# Side-chain swaps in a minibinder against thiamine-phosphate pyrophosphorylase

The target is thiamine-phosphate pyrophosphorylase from Algoriphagus.

Target sequence: MSQFTRINPGVYLVVDPSINENQLMESLEKAIAAKPCAVQIWDNFKSPDQVAARICKIKAICRGTRIPILMNNHPEWVELFDLDGVHFDVLPSDHLLSLPKLRQQGKLIGVTINNDFDQIQQALFAKVDYLSFCSMFPSSTANSCDLVEFETVQKTREITSIPIFLAGGISPEKVPKLSDLDFDGIAVVSGVMSAADPGKAISNYQKLLTDLKK

Starting binder sequence: MSEILEVFKMYVEFAKEDLERAIEDLEEAKGGSPKARKKALRDARLVLKEYEQHKKAAEEFAKKNQ

Here is the predicted structure of the unmutated complex.
């Protein structure tokens, strides 16, 4: 139940906790019904006083679903709120000492990676549970991020069996462009949570991913 | 020093557990599709390589700190 040994392939949902609370809870309920492979609570709270309430409500919606809940960047909140794992935007500098403790607690560990192969190898040596490559495509709101080279993803697959997720600018029409990569899923934020029917949005991505594997 | 060596040994144990799981996955894949069997074998080979890398790192650290 609370001990997840891995992240399943599929659609990895990232939730922005800063949006309107009723919209957030309603959209998440609809999205969860389509069974994303994981939910990450993005570290984008409007204020510190909303953290506990929003995390607890997200937990309540996911209760009984067997979907792991990961916290972005705050391993201390994983323990405090009894979440299933942590996702780091950058591998922590103290990872040799800090990550074994999380793993011993049965928590999943993920990290965002780009083209820096030294960082990829450090994350693999630290035995993170999955990698997320960001950004695969340009974002309309952020043009400062380096794009991930497809070759970097291919080289990474050659040296590790852990799940690989792709993220950043992946709208449904972009999914076929990823057909040459050997990856396990995609991470999405606003393309699902802002959709009129978040469950259908997830199901559409799931079908596209299944069709690629054929 | 001994604290850091124990951390390296913990990573060796984590990698060993992953290898045991990969072997179980390989056994389960025998009843699956050719694609599933190929993937399970590739994964097991990669996990074995990771285990050997952690063992080597722990041995090298121990050697340098004697």
């Amino acid at each position: 139940m609370s001990q997840f040994t891995r992240i399943n392939p599929g659609v990895y949902l990232v939730v922005d906790p800063s949006i309107n609370e009723n919209q957030l809870m309603e959209s998440l309920e609809k999205a969860i019904a389509a069974k994303p492979c994981a939910v990450q609570i993005w570290d984008n709270f409007k204020s510190p006083d909303q953290v506990a309430a929003r995390i607890c409500k997200i937990k309540a919606i996911c209760r009984g679903t067997r979907i792991p809940i990961l916290m972005n960047n705050h391993p201390e909140w994983v323990e405090l709120f009894d979440l299933d794992g942590v996702h780091f935007d950058v591998l922590p500098s103290d990872h040799l000492l800090s990550l074994p403790k999380l793993r011993q607690q049965g928590k999943l560990i993920g990290v965002t990676i780009n083209n820096d192969f030294d960082q990829i190898q450090q994350a693999l040596f630290a035995k993170v549970d999955y990698l997320s490559f960001c950004s695969m495509f340009p974002s309309s709101t952020a043009n400062s991020c380096d794009l991930v080279e497809f070759e970097t993803v291919q080289k990474t697959r050659e040296i590790t069996s852990i799940p690989i997720f792709l993220a950043g600018g992946i709208s449904p029409e972009k999914v076929p462009k990823l057909s040459d990569l050997d990856f396990d899923g995609i991470a999405v934020v606003s393309g699902v949570m802002s959709a009129a029917d978040p469950g259908k949005a997830i199901s559409n991505y799931q079908k596209l991913l299944t069709d690629l594997k054929k | 020093m001994s604290e850091i060596l124990e951390v390296f040994k913990m990573y060796v144990e984590f990698a060993k557990e992953d290898l045991e799981r990969a072997i179980e996955d390989l056994e389960e894949a025998k009843g699956g599709s050719p694609k599933a069997r190929k993937k399970a074998l590739r994964d097991a080979r990669l996990v074995l390589k990771e285990y050997e890398q952690h063992k080597k790192a722990a041995e090298e650290f121990a050697k340098k700190n004697q």

All structures and binding outcomes here are computed, not measured.

## 1. V7I + D43S + A62K

V7I + D43S + A62K ranks higher than the starting design and becomes the reference, the best design so far, on which subsequent swaps are made. On binder helix 1, Ile7 rests against target Leu97, whereas valine met Leu96. On helix 2, Ser43 hydrogen-bonds to target Ser161, which aspartate only touched. Lys62 has no stable partner. Either new contact could explain the gain.

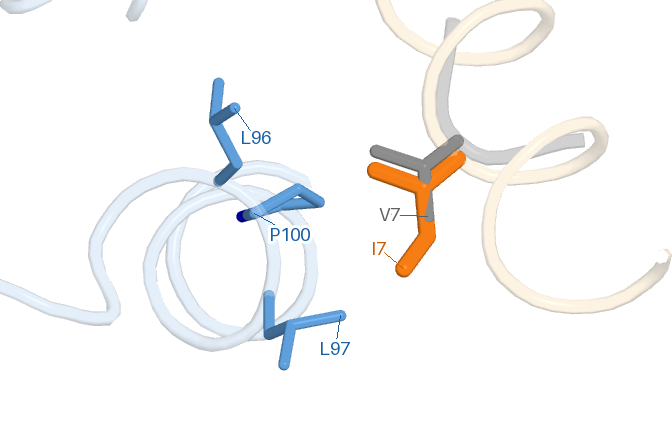
V7I, with the old side chain gray, the new one orange, and target Leu96, Leu97 and Pro100 blue. The close-ups each come from a single predicted structure, whose polar contacts are dashed; some don't hold up in repeat predictions, and the text doesn't count them.

## 2. Y11I + R42E + H54W

Y11I + R42E + H54W is predicted to weaken binding greatly, and the variant cannot be placed reliably on the target. In the reference, binder Tyr11, Arg42 and His54 hydrogen-bond to the target backbone at His95, Arg157 and Phe125, respectively. Isoleucine and glutamate side chains cannot donate such bonds, and tryptophan may be too large for the histidine's place.

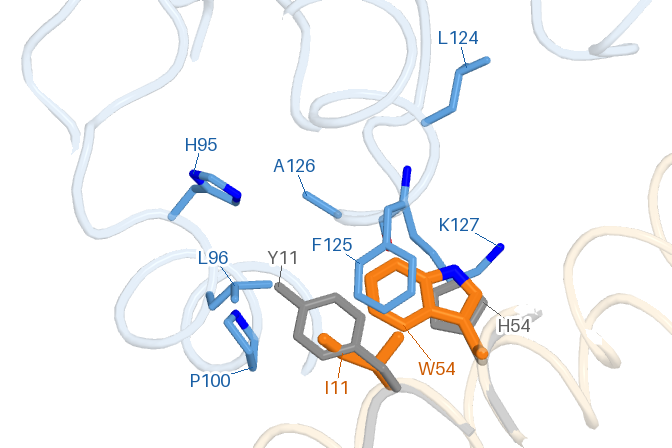
Y11I and H54W laid onto the reference pose, near target His95, Phe125 and Lys127.

## 3. F14Y + R42M

F14Y + R42M ranks lower than the reference. Binder Tyr14 keeps phenylalanine's contacts with target Pro100, Arg103 and Lys127, but both it and binder Met10 lose target Gln104. Met42 gives up the hydrogen bond to target Arg157. Removing the repulsion between the two arginines apparently does not repay these losses.

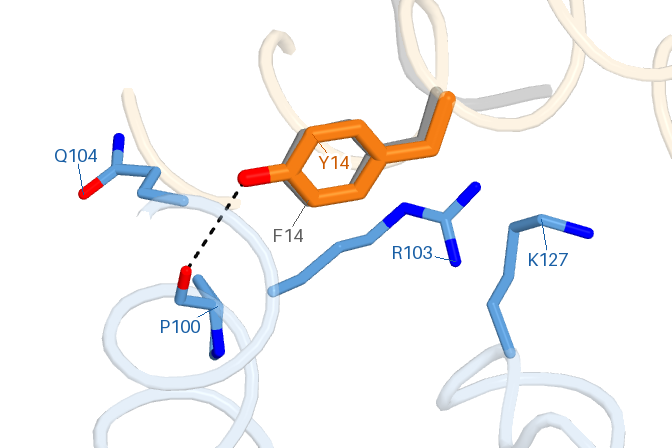
F14Y beside target Pro100, Arg103, Gln104 and Lys127.

## 4. I7F + F14V + S43D

I7F + F14V + S43D is predicted to diminish binding sharply. Phe7 adds contact with target Pro100, but the small Val14 no longer reaches Pro100 or Gln104. Asp43 forfeits the hydrogen bond to target Ser161. Binder Asp18 loses its salt bridge to target Arg103, while binder Arg42 trades its backbone bond for a salt bridge with target Asp182.

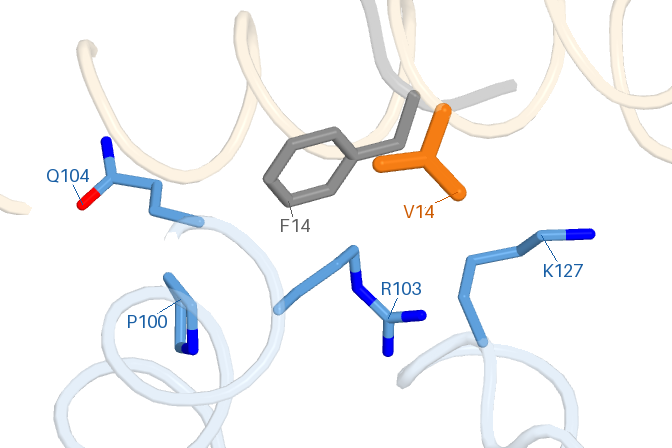
F14V with target Pro100, Arg103, Gln104 and Lys127.

## 5. I7W + R42N + Q53M

With I7W + R42N + Q53M, the design ranks far lower. Trp7 spans target Leu96 as well as Leu97, and Met53 settles against target Phe125, which glutamine only grazed. The shorter Asn42 loses the bond to target Arg157. That loss may outweigh the added nonpolar contact, though it does not clearly explain so large a drop.

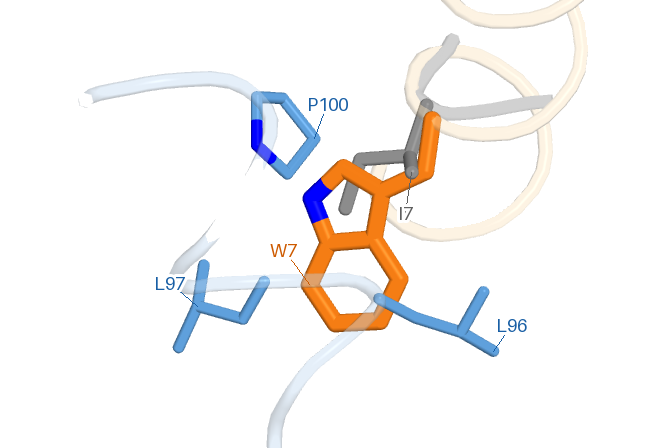
I7W next to target Leu96, Leu97 and Pro100.

## 6. Y11F + H54K

Y11F + H54K ranks far below the reference, with no dependable binding mode. Phe11 keeps the ring but lacks the hydroxyl that bonds to target His95. Lys54 puts a positive charge where histidine lay against target Phe125 and Lys127. Either the missing bond or repulsion could be responsible.

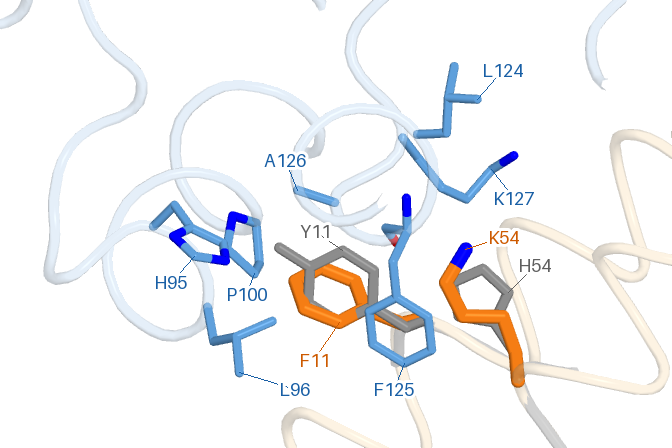
Y11F and H54K overlaid on the reference pose, with target His95, Phe125 and Lys127.

## 7. F14Y + H54L

F14Y + H54L is predicted to weaken binding. The binder shifts, leaving Tyr14 with only target Lys127. Leu54 still touches target Phe125, but its side chain cannot hydrogen-bond. Binder Tyr11 moves its bond from target His95 to Leu96, and binder Phe8 and Met10 lose target Phe125 and Gln104, respectively. The original pair may help hold the binder in register.

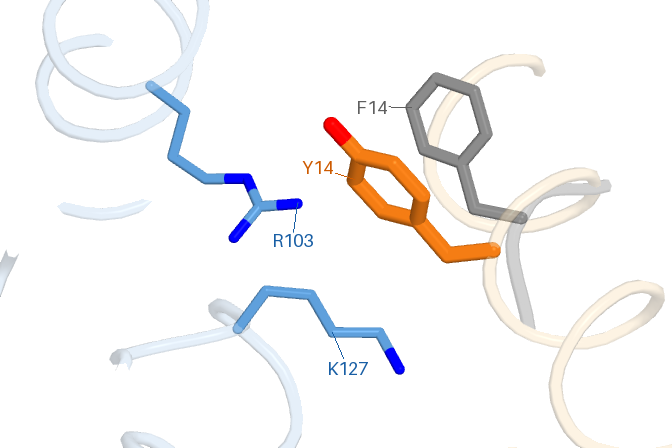
F14Y near target Arg103 and Lys127, with the old binder laid onto the new pose.

## 8. F14E + S43N + Q53F

F14E + S43N + Q53F ranks much lower, and its placement is uncertain. Glu14 replaces a ring that covered target Pro100, and its charge, although complementary to target Arg103 and Lys127, may be a poor substitute for that packing. The other swaps enlarge the side chains facing target Ser161 and Phe125 and could also contribute.

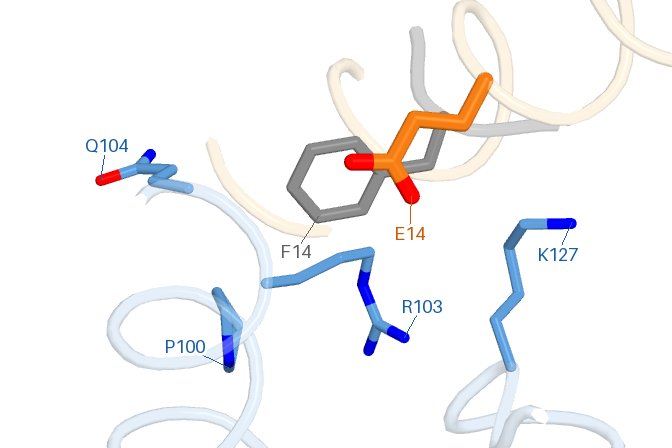
F14E among target Pro100, Arg103, Gln104 and Lys127.

## 9. A15W + A57Y

A15W + A57Y is predicted to diminish binding greatly, and no convincing complex emerges. Binder Ala15 and Ala57 already touch target Lys127 and Phe125, respectively, with just a methyl group. Large rings probably lack room at one or both sites.

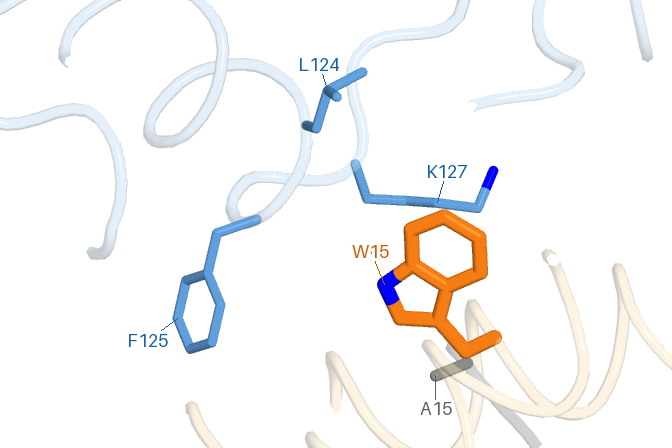
A15W beside target Leu124, Phe125 and Lys127.

## 10. I7L + F8K

I7L + F8K ranks about level with the reference and is not carried forward. Leu7 keeps target Leu97 and adds Pro100, while Lys8 drops the ring contact with target Phe125. Binder Arg42 gains a bond to the backbone of target Glu158. The changes may cancel, or the ring at position 8 may matter little.

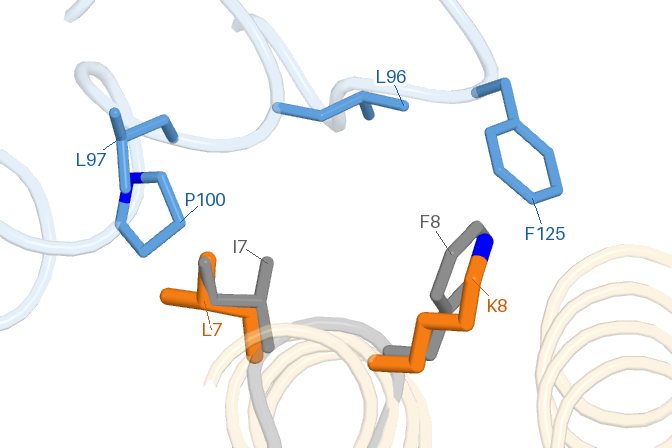
I7L and F8K with target Leu96, Leu97, Pro100 and Phe125.

## 11. F14W + R42Y + H54Y

The variant F14W + R42Y + H54Y ranks far lower and has no well-defined position on the target. Larger rings may crowd the places that binder Phe14 and His54 occupy around target Lys127, and Tyr42 may not reproduce arginine's bond to the target backbone.

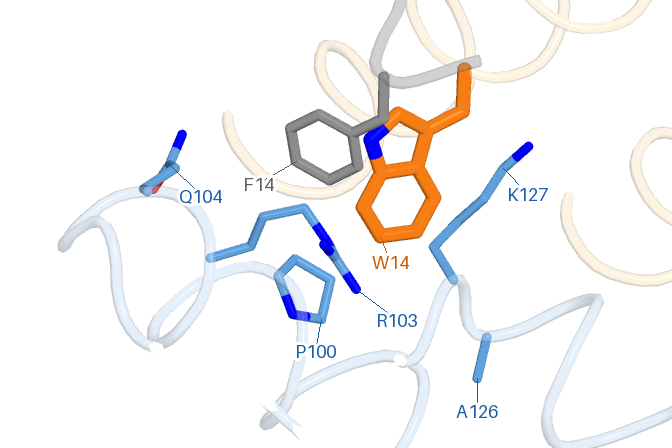
F14W near target Pro100, Arg103, Gln104, Ala126 and Lys127.

## 12. M10H + L46F + E50Q

M10H + L46F + E50Q is predicted to weaken binding substantially. The modelled complex is unreliable, so only the old contacts offer clues. Neutral Gln50 cannot keep the salt bridge to target Lys127. Rigid rings also replace binder Met10, which lay on target Pro100 and Gln104, and binder Leu46, which fitted along target Ile159, Thr160 and Ser161.

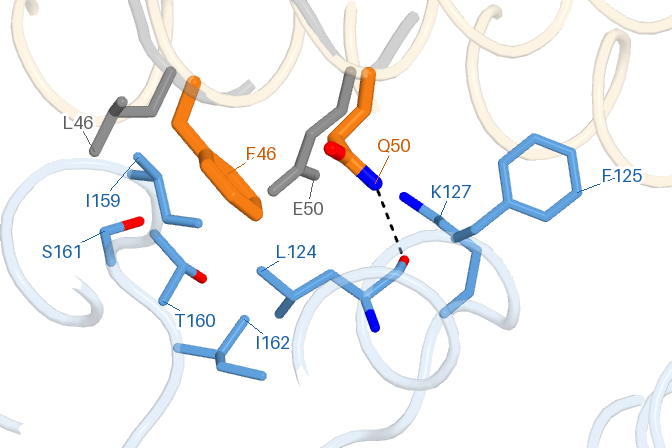
L46F and E50Q with target Lys127, Ile159, Thr160 and Ser161.

## 13. M10Q + R42H

M10Q + R42H ranks lower. Polar Gln10 only brushes target Pro100 and Gln104, where methionine sat closely, and His42 loses the bond to target Arg157. Binder Ile7 picks up target Leu96, seemingly too little to compensate.

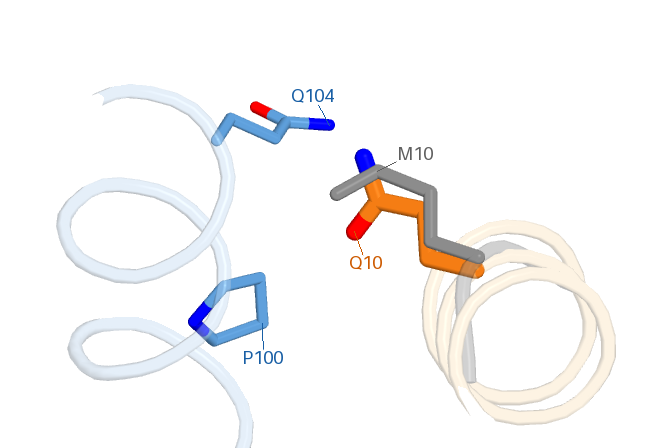
M10Q beside target Pro100 and Gln104.

## 14. I4M + F8Y + V47R

I4M + F8Y + V47R is predicted to boost binding and becomes the reference. Met4 grazes target Leu97, where isoleucine had no lasting contact, and Tyr8 keeps a ring on target Phe125. Arg47 exchanges valine's faint touch on target Ser161 for a place near the like-charged Lys127. The benefit may be indirect: binder Glu17 now forms a salt bridge with target Arg103, the backbone of binder Phe14 hydrogen-bonds to that same arginine, and binder Arg42 adds a bond to the backbone of target Glu158.

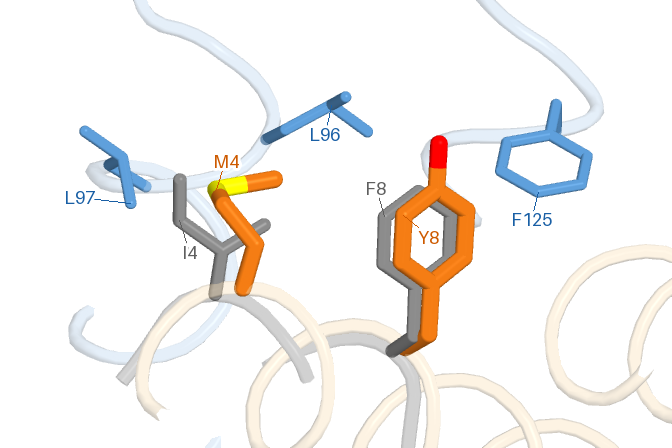
F8Y and I4M with target Leu96, Leu97 and Phe125.

## 15. A58L + K64A

A58L + K64A is predicted to strengthen binding, and both swaps enter the reference. Neither helix 2 position contacts the target steadily, before or after. On helix 1, however, Glu3 now meets target Leu97 and forms a salt bridge with target Lys101, and Ile7 reaches target Pro100. The swaps may adjust how the binder's helices sit together.

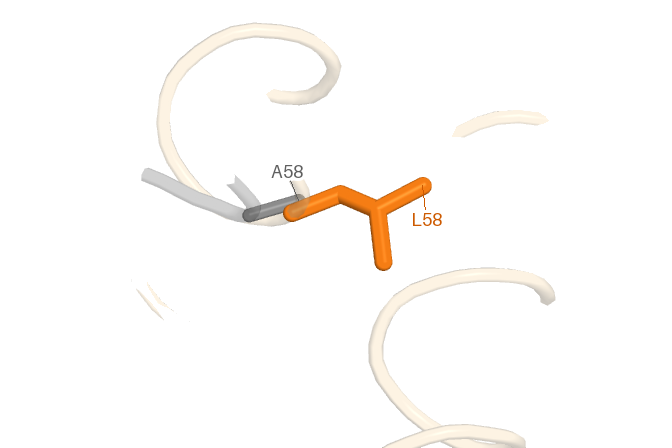
A58L, with no target residue close enough to be drawn.

## 16. A15M + R42E + H54Y

A15M + R42E + H54Y ranks far below the new reference and yields no trustworthy arrangement. Met15 and Tyr54 add bulk where alanine and histidine met target Lys127. Glu42 matches the positive charge of target Arg157 with a negative one, but cannot donate arginine's bonds to the backbone of Arg157 and Glu158. Crowding and lost bonds are both plausible causes.

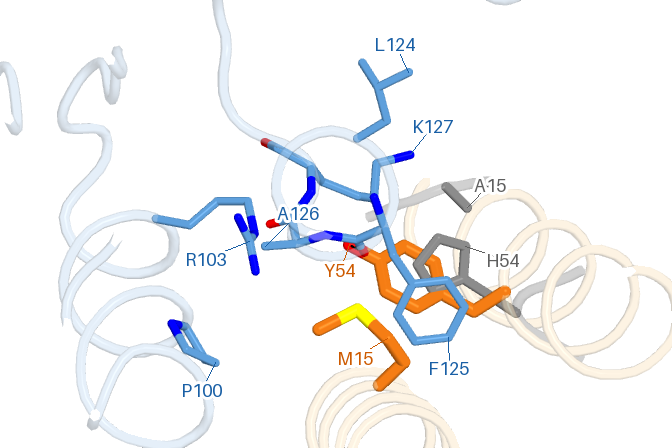
H54Y and A15M near target Phe125, Ala126 and Lys127.

## 17. F14M + L46V + A57K

F14M + L46V + A57K is predicted to diminish binding severely, leaving the binder's position unresolved. Met14 removes the ring from target Pro100, Val46 has less reach toward target Ile159, and Lys57 brings a long, charged chain to where alanine met target Phe125. Any of these could spoil the fit.

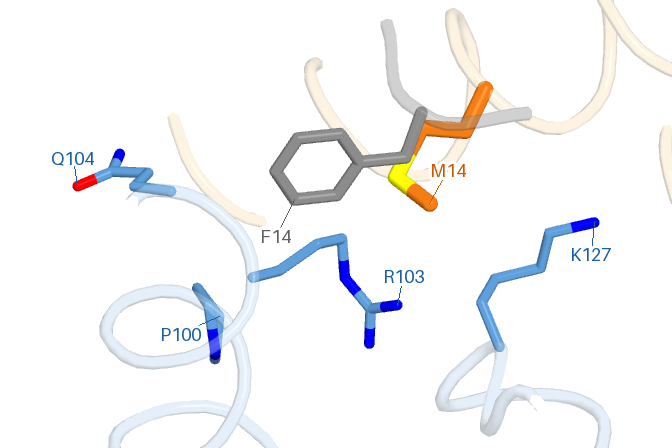
F14M with target Pro100, Arg103, Gln104 and Lys127.

## 18. Y8M + S43N + L46K

Y8M + S43N + L46K ranks much lower and lacks a reliable pose. Lys46 introduces charge where leucine lay against target Ile159, and Asn43 may disturb the bond to target Ser161. Met8 removes the ring facing target Phe125, perhaps a lesser cost, since variant 10 tolerates its loss.

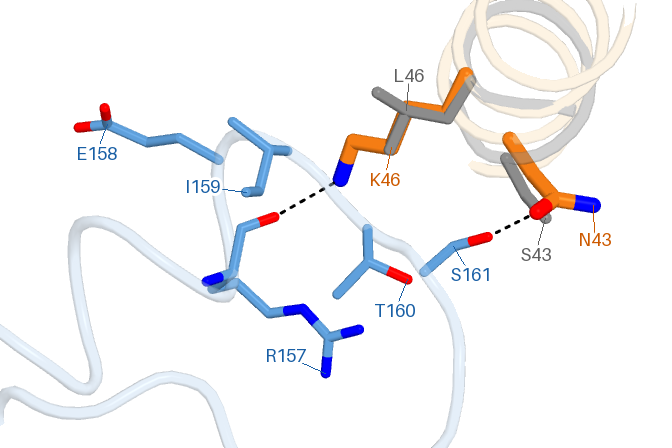
L46K and S43N along target Arg157 to Ser161.

## The best design and what the target favors

Variant 15 is the best overall and ranks far higher than the start. It carries I4M + V7I + F8Y + D43S + V47R + A58L + A62K + K64A.

Final binder sequence: MSEMLEIYKMYVEFAKEDLERAIEDLEEAKGGSPKARKKALRSARLRLKEYEQHKKALEEFKKANQ

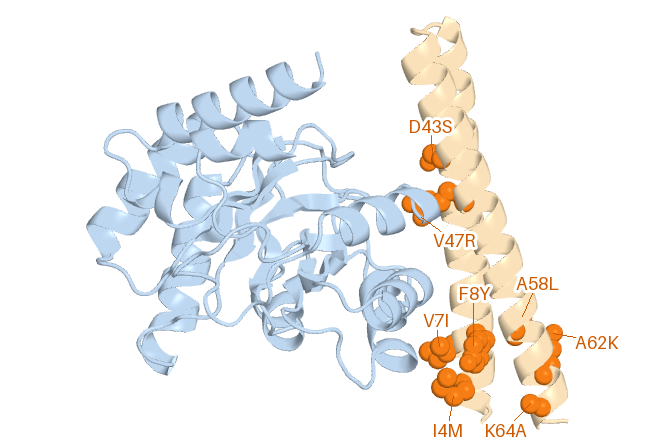
The final complex, with the target pale blue, the binder pale orange and side chains that differ from the start as orange spheres.

Because every variant combines swaps, preferences at single positions are inferences. On binder helix 1, the predictions favor a medium aliphatic residue at 7, methionine at 10 and phenylalanine at 14 over the target surface around Pro100, with Tyr11 bonding to the backbone of target His95 and Leu96. On helix 2, they favor Arg42 and His54 as partners for the target backbone, Ser43 beside target Ser161, and Leu46 against target Ile159. Acidic binder residues at 3, 17, 18, 25 and 50 complement target Lys101, Arg103, Lys127 and Arg6.

The predictions disfavor bulk at binder Ala15 and Ala57, replacement of Phe14 or Leu46, and removal of side chains that bond to the target backbone. The predicted gains come from keeping this core and varying the positions around it.